Client: The target is the IraD/Gp25-like domain-containing protein from Tessaracoccus: MSIVSRPAPAQPVRAPRQALSLAGAVVETILGRRPLHQLRPHLSGHAFLSLARYVEDPHLRRAAIRRVRSQMPTERAVEASVTLDLDGRALTCVLRLDVRRGAWRCTHLTVLTPLGAVAA

The starting nanobody, numbered sequentially, is: ELQLVESGGGLVQAGGSLTVSCAASGRTGILLVRGWSRQAPGKERELVAVIRYSGIIYYADTVKGRFTISRDNAKNTLYLQMNSLKPEDTAMYYCAAVAADNGGKIYWGQGTQVTVSG

This is the structural model for those sequences.
Amino acid sequence: MSIVSRPAPAQPVRAPRQALSLAGAVVETILGRRPLHQLRPHLSGHAFLSLARYVEDPHLRRAAIRRVRSQMPTERAVEASVTLDLDGRALTCVLRLDVRRGAWRCTHLTVLTPLGAVAA
Amino acid sequence: ELQLVESGGGLVQAGGSLTVSCAASGRTGILLVRGWSRQAPGKERELVAVIRYSGIIYYADTVKGRFTISRDNAKNTLYLQMNSLKPEDTAMYYCAAVAADNGGKIYWGQGTQVTVSG
Repeated sequence: MSIVSRPAPAQPVRAPRQALSLAGAVVETILGRRPLHQLRPHLSGHAFLSLARYVEDPHLRRAAIRRVRSQMPTERAVEASVTLDLDGRALTCVLRLDVRRGAWRCTHLTVLTPLGAVAA
Repeated sequence: ELQLVESGGGLVQAGGSLTVSCAASGRTGILLVRGWSRQAPGKERELVAVIRYSGIIYYADTVKGRFTISRDNAKNTLYLQMNSLKPEDTAMYYCAAVAADNGGKIYWGQGTQVTVSG
């Protein structure tokens, strides 16, 4: 990919279906509804370590998806925020996905809690 | 803070074996994930092996059958036994850990060099 002199502004519109499908699969894995090993080729090593950590947390399996938001900070990147409801508390799953040679990968994953005491 | 220190790297002939170690110290809450990554000169860091708290293990295809990850809970130490080494295994090997707390922060060691000649 050569450097292009026409920077695109962040598009407020729809993330590609492939990226959103991957984000969904990552969240399904956190919720215990998809085997972790299926995700390995679609995550960076960093994101895979993070996902493995969340899969080892049995409390997250009780969570339910409440809202999905995404944006494209560049034409080659998606940032997704998934609000999870766990025992009446809101958690936010933040994902970064990047495309390389036509293939989307999750490169960063974090589950944020509003207070440290409410985590897990 | 959790600290990870690798050791056991060195120079070895192709076909040989080597075991690298990673001692964890400091704040030692439950480590939900431990693993090894490597980075060869000019290459991206590659995930090599992961052991989950549950005991489930992942290996990269490039090392499966030749490398074995294990842990010693009494010594709070992670191991990677590397057999049938190839020149392509030459890299800086990094230990990683993810604790139950700290929001999923990944802790890395400083690395230990493994060089496979021949």

All structures and binding effects here are computed predictions, not measurements.

Does R52I+Y58W+V98W raise, lower or preserve binding?

Consultant: It lowers predicted binding sharply. In the binder's CDR2, R52 forms a salt bridge with target E56 and Y58 hydrogen-bonds to target R40, while V98 in CDR3 rests against target R53. The variant has no reliable pose. Lost polar contacts or added bulk could be responsible.

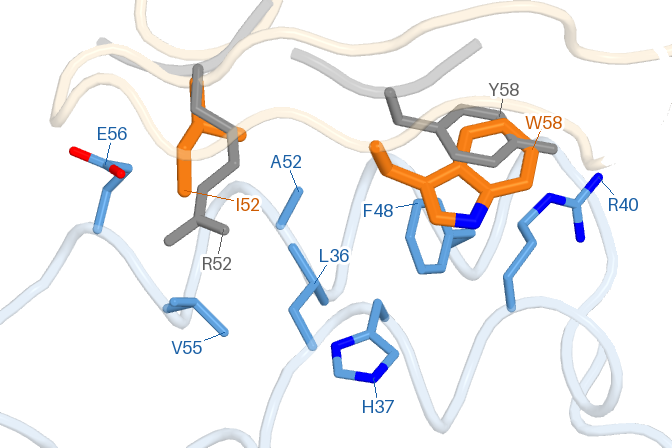
R52I and Y58W near target L36, R40, F48 and E56, with old side chains gray, new ones orange and target residues blue. Dashes in these pictures mark polar contacts in a single prediction; the text counts only contacts that most of the models share.

Client: Were the binder to carry G104I, how would it fare?

Consultant: Likely far worse than the parent sequence. G104 in CDR3 only grazes target R53 and Y54, and no convincing complex emerges with isoleucine. A bulky, branched side chain may not fit beside that helix.

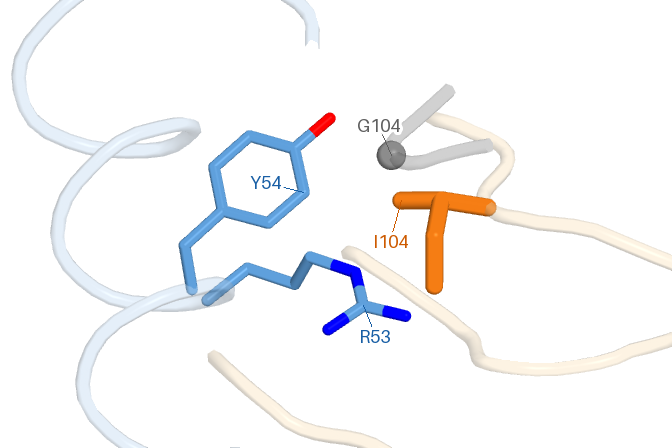
G104I overlaid on the parent pose, beside target R53 and Y54.

Client: Would V33F+R52I+Y58W strengthen the grip?

Consultant: No, the predicted grip is much weaker, with no dependable pose. V33 in CDR1 sits against target A52 and R53, where phenylalanine might be crowded. But both CDR2 substitutions from the first design recur, so its effect cannot be separated.

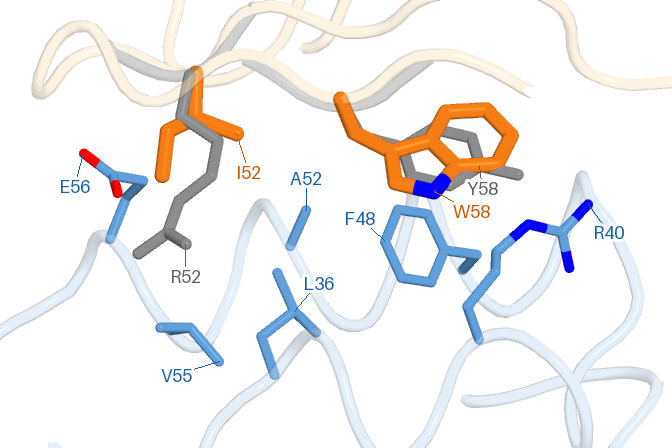
Y58W and R52I overlaid on the parent pose, near target L36, R40, F48 and E56.

Client: I'm curious whether R52Y leaves the target bound more firmly.

Consultant: No, far less firmly in the prediction. Binder R52 lies against target L36 and E56, whereas the tyrosine variant cannot be placed with confidence. A rigid ring may fit poorly where a flexible chain does.

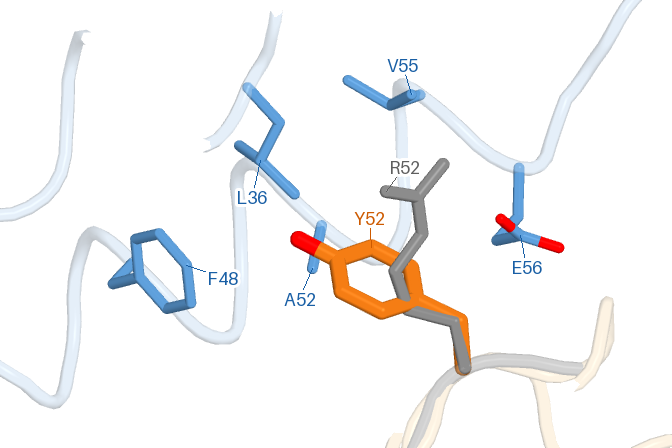
R52Y overlaid on the parent pose, near target L36, F48 and E56.

Client: What does V33D do to binding?

Consultant: It greatly lowers predicted binding and leaves the pose uncertain. Binder V33 contacts target A52 and R53. Aspartate would probably bury a charge there, close to the target's acidic E56.

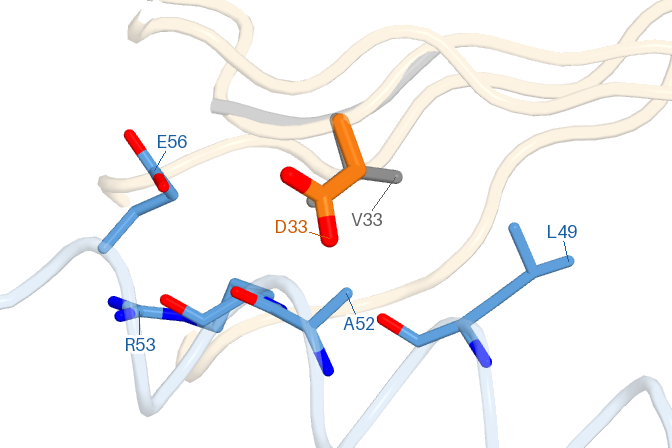
V33D overlaid on the parent pose, near target L49, A52, R53 and E56.

Client: How would G104D fare against the parent sequence?

Consultant: Likely far worse. The glycine's light touch on target R53 and Y54 gives way to an unresolved complex. Although that arginine offers an opposite charge, the loop may lack the room or geometry to use it.

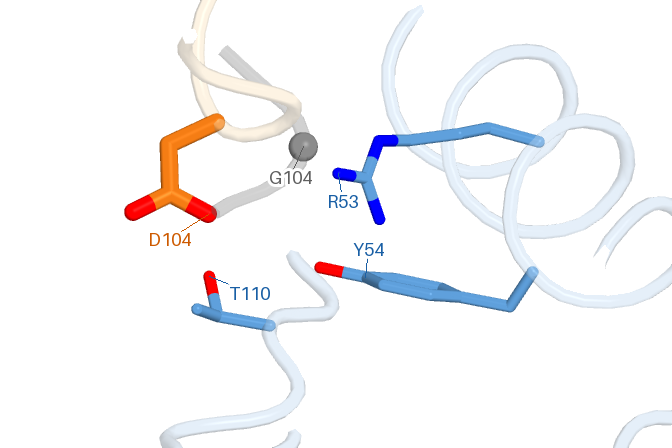
G104D beside target R53, Y54 and T110.

Client: Would S54D tighten the binder's hold?

Consultant: No, the modelled hold is much weaker, without a trustworthy pose. S54 in CDR2 makes two hydrogen bonds to target E56, one involving backbone. Aspartate plausibly replaces a hydroxyl donor with a repelling charge.

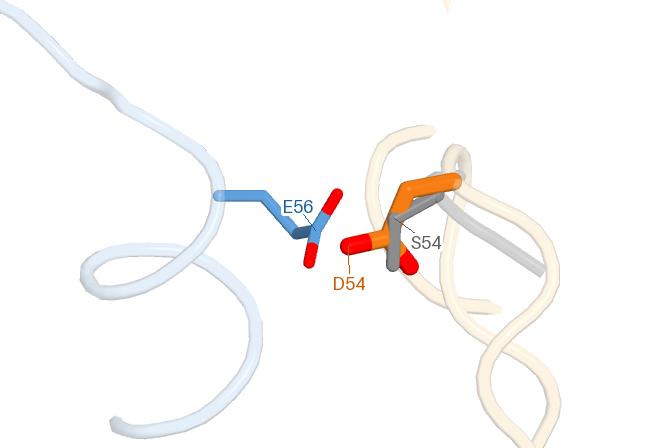
S54D overlaid on the parent pose, beside target E56.

Client: Does R52L leave the target more firmly bound?

Consultant: Yes, much more firmly, as predicted. Leucine gives up the salt bridge and the contact with target L36 but still leans on target E56. Backbone hydrogen bonds appear from binder Y53 to target E56 and binder Y59 to target R40, while one from binder G103 to target Y54 disappears. CDR2 may settle better this way. This becomes the parent sequence.

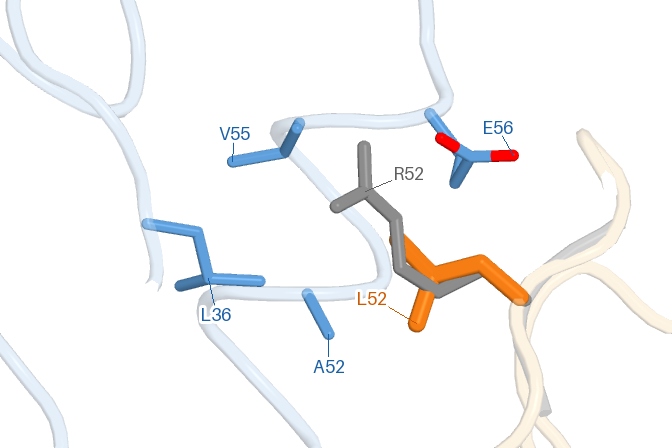
R52L among target L36, A52, V55 and E56.

Client: Does S54M raise, lower or preserve binding?

Consultant: It lowers computed binding steeply, and no clear pose remains. Methionine lacks the hydroxyl that binder S54 offers target E56, suggesting that this spot suits a small hydrogen-bond donor.

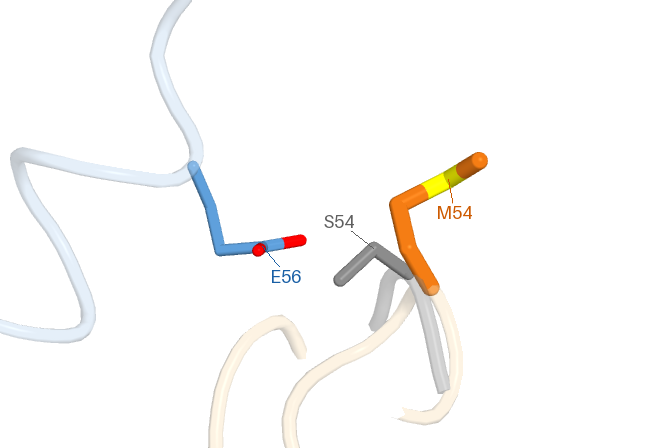
S54M beside target E56.

Client: Were the binder to carry L52R+A99P+N102P, how would it compare?

Consultant: Likely far worse, with no credible placement. In the parent sequence, L52 touches target E56, while in CDR3 A99 skims target R53 and N102 has no lasting contact. Two prolines could distort that loop, but no substitution is isolated here.

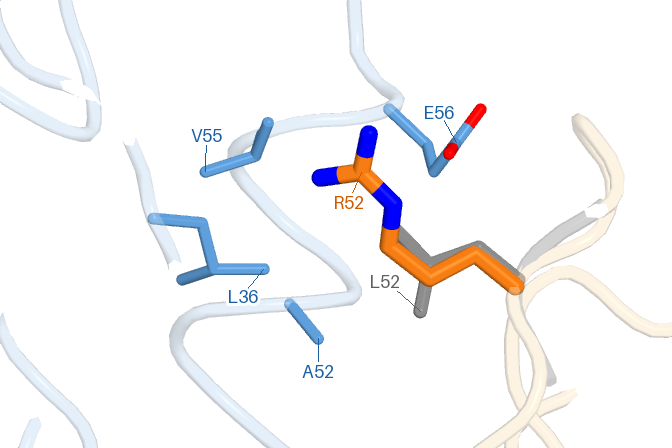
L52R near target L36, A52, V55 and E56.

Client: Would Y53R+A99P+A100S strengthen the grip?

Consultant: Yes, it strengthens predicted binding. Binder position 53 in CDR2 keeps its backbone hydrogen bond to target E56. In CDR3, position 99 still skims target R53 and position 100 keeps its backbone bond to it. These unchanged contacts do not explain the gain. All three substitutions enter the parent sequence.

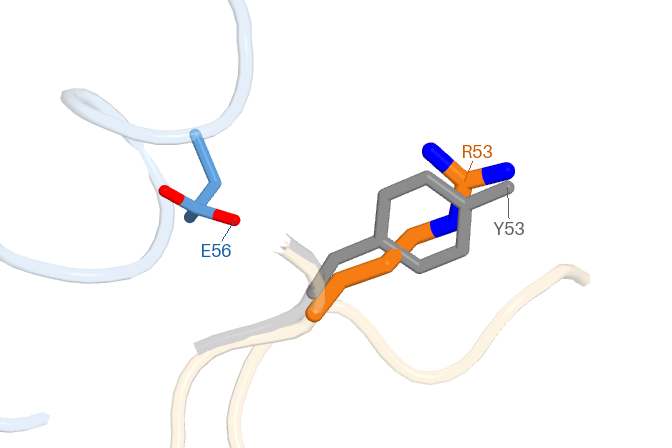
Y53R beside target E56.

Client: I wonder whether L32Q+S54K+I106L holds the target more firmly.

Consultant: No, it is expected to hold far less firmly. In CDR1, Q32 trades leucine's packing against target R53 for a hydrogen bond to its backbone. Binder K54 touches target E56 but loses serine's two hydrogen bonds, and binder R53 loses its bond there too. L106 in CDR3 retains contact with target H46 and L49. The disruption around E56 is a plausible cause, though not an isolated one.

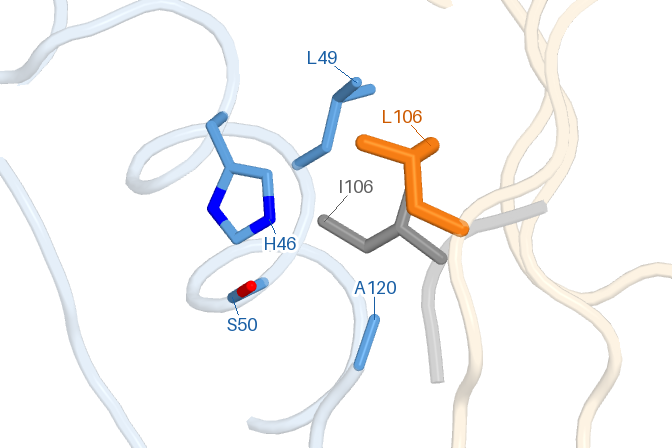
I106L near target H46, L49 and S50.

Client: Which way does L32K move binding, if at all?

Consultant: It lowers predicted binding. Binder L32 lies against both target R53 and E56, while lysine keeps only the R53 contact. Leucine probably suits the hydrocarbon stretches of those side chains, whereas lysine brings like charges together.

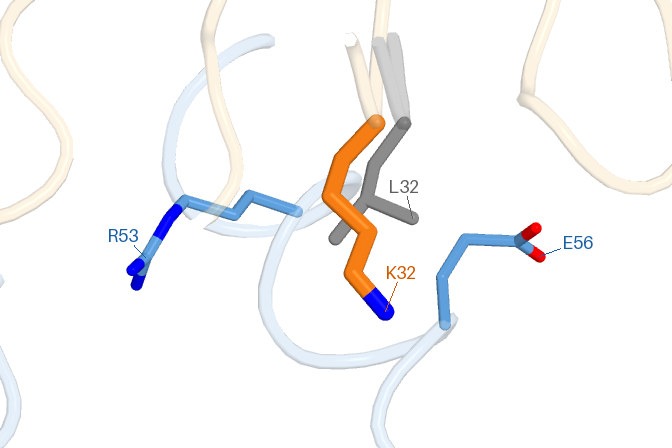
L32K beside target R53 and E56.

Client: How would L52R alone fare against the parent sequence?

Consultant: Likely better. Arginine keeps leucine's contacts with target A52 and E56, reaches target L36 and restores the E56 salt bridge. Binder Y58 leaves target L36 and H37 to pack against and hydrogen-bond with target R40. Since leucine is favored in the starting background, the preference here appears to depend on the surrounding loops. R52 joins the parent sequence.

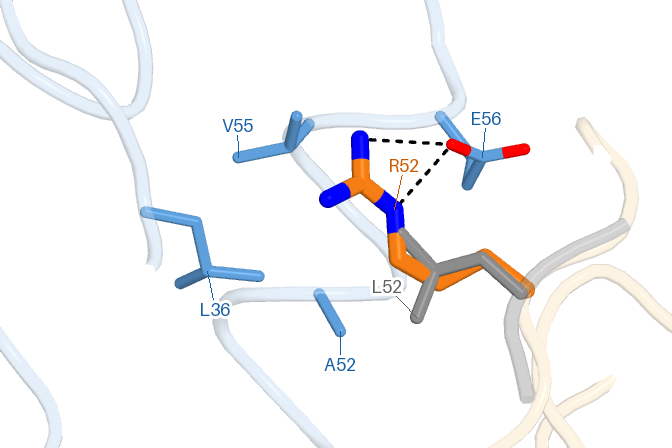
L52R among target L36, A52, V55 and E56.

Client: Would R52H strengthen the hold?

Consultant: No, it weakens the computed hold severely, leaving no reliable pose. Histidine is shorter and mostly neutral, so it probably cannot reproduce arginine's reach to target L36 or its salt bridge with target E56. Like tyrosine, it also brings a ring that may fit badly.

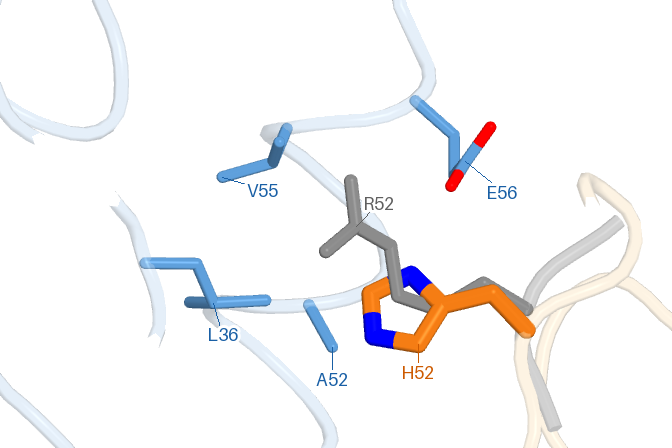
R52H near target L36, A52, V55 and E56.

Client: Is the target bound more firmly with G103Q?

Consultant: No, about as firmly in the prediction. G103 in CDR3 brushes target Y54 and T110. The glutamine variant makes a backbone hydrogen bond to that tyrosine without a clear benefit, so the parent sequence keeps glycine.

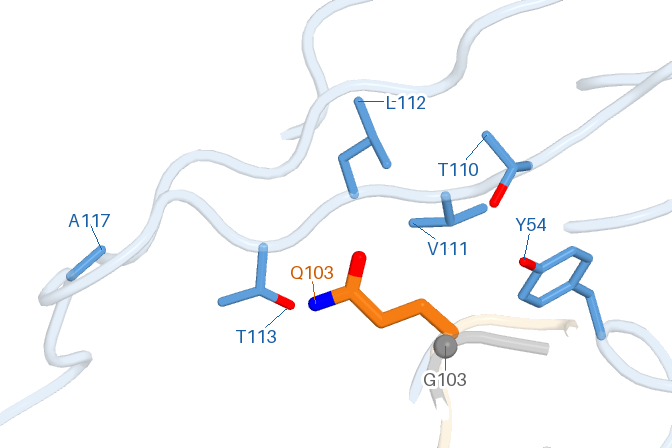
G103Q near target Y54, T110 and L112.

Client: Does G103S raise, lower or preserve binding?

Consultant: It roughly preserves predicted binding. Serine has no steady target contact in place of glycine's faint ones, while binder D101 gains a backbone hydrogen bond to target R53. Position 103 seems peripheral, and the parent sequence stays as it is.

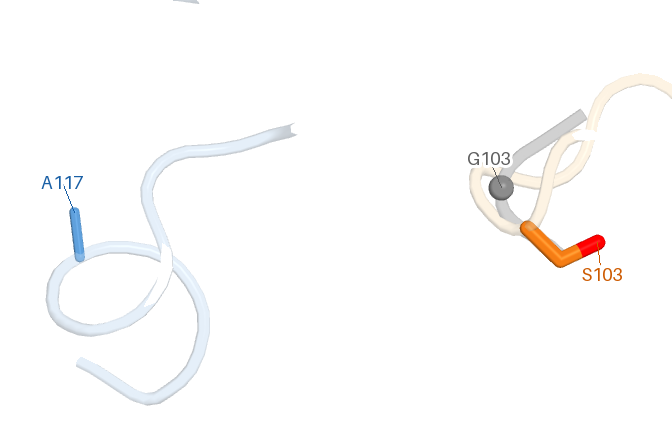
G103S with target A117.

Client: Were the binder to carry R52K, how would it do?

Consultant: Likely far worse. Lysine keeps the salt bridge with target E56 but loses target L36 and A52. Binder R53 loses its backbone bond to E56, and binder Y58 shifts from target R40 to L36 and H37. Charge alone seems insufficient, and how this residue seats the rest of CDR2 may matter more.

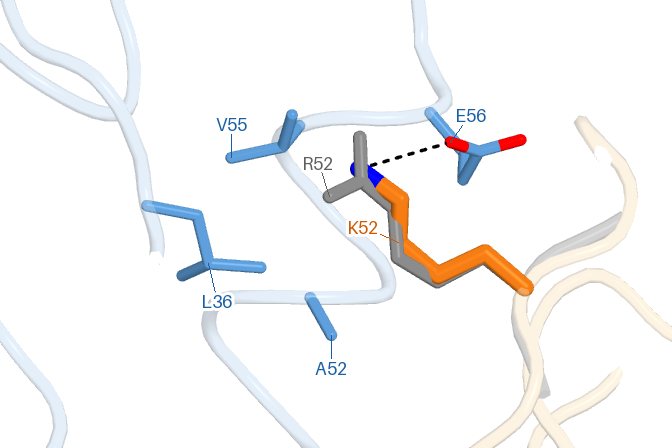
R52K among target L36, A52, V55 and E56.

Client: Would G104A strengthen the grip?

Consultant: No, modelled binding stays roughly where it is, and the substitution is not kept. Alanine rests against target R53 and Y54, which glycine only grazes. A methyl group apparently fits where the larger isoleucine and aspartate, in the starting background, do not.

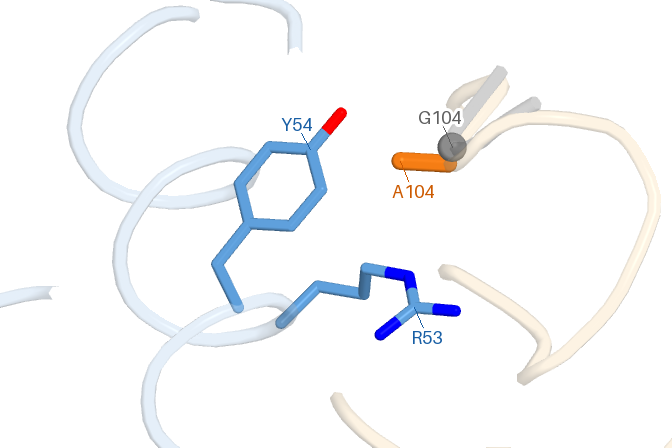
G104A beside target R53 and Y54.

Client: Which design ranks best overall?

Consultant: The one that differs from the start by Y53R+A99P+A100S. It is predicted to bind far better than the start, with a confidently modelled interface: ELQLVESGGGLVQAGGSLTVSCAASGRTGILLVRGWSRQAPGKERELVAVIRRSGIIYYADTVKGRFTISRDNAKNTLYLQMNSLKPEDTAMYYCAAVPSDNGGKIYWGQGTQVTVSG

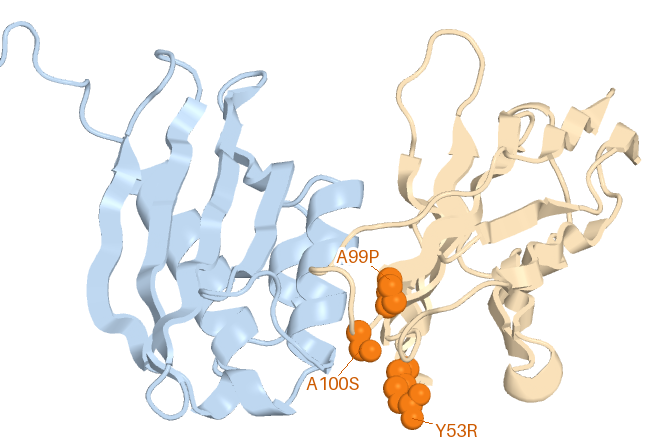
The whole complex, with the target pale blue, the binder pale orange and the side chains of Y53R+A99P+A100S as orange spheres.

Client: What does this target want from a binder?

Consultant: The predictions favor nonpolar cover for its helical surface. Binder L47, V50, I106 and W108 gather around target L49, with contacts extending to G45, H46 and F48, while binder L32, V33 and V98 lie against target R53. Binder E44 adds a salt bridge to target R100. Several of these roles rest on modelled contacts alone.

They also favor a polar network in CDR2. Target E56 engages binder R52, the backbone at binder position 53 and the small hydroxyl side chain of S54, while binder Y58 hydrogen-bonds to target R40. Arginine is preferred at binder position 52 alongside Y53R+A99P+A100S, and leucine without that trio.

On the binder, the predictions argue against rings or lysine at 52, aspartate or long side chains at 54, lysine at 32 and aspartate at 33. Position 103 tolerates glutamine or serine, while 104 is best kept as small as glycine or alanine.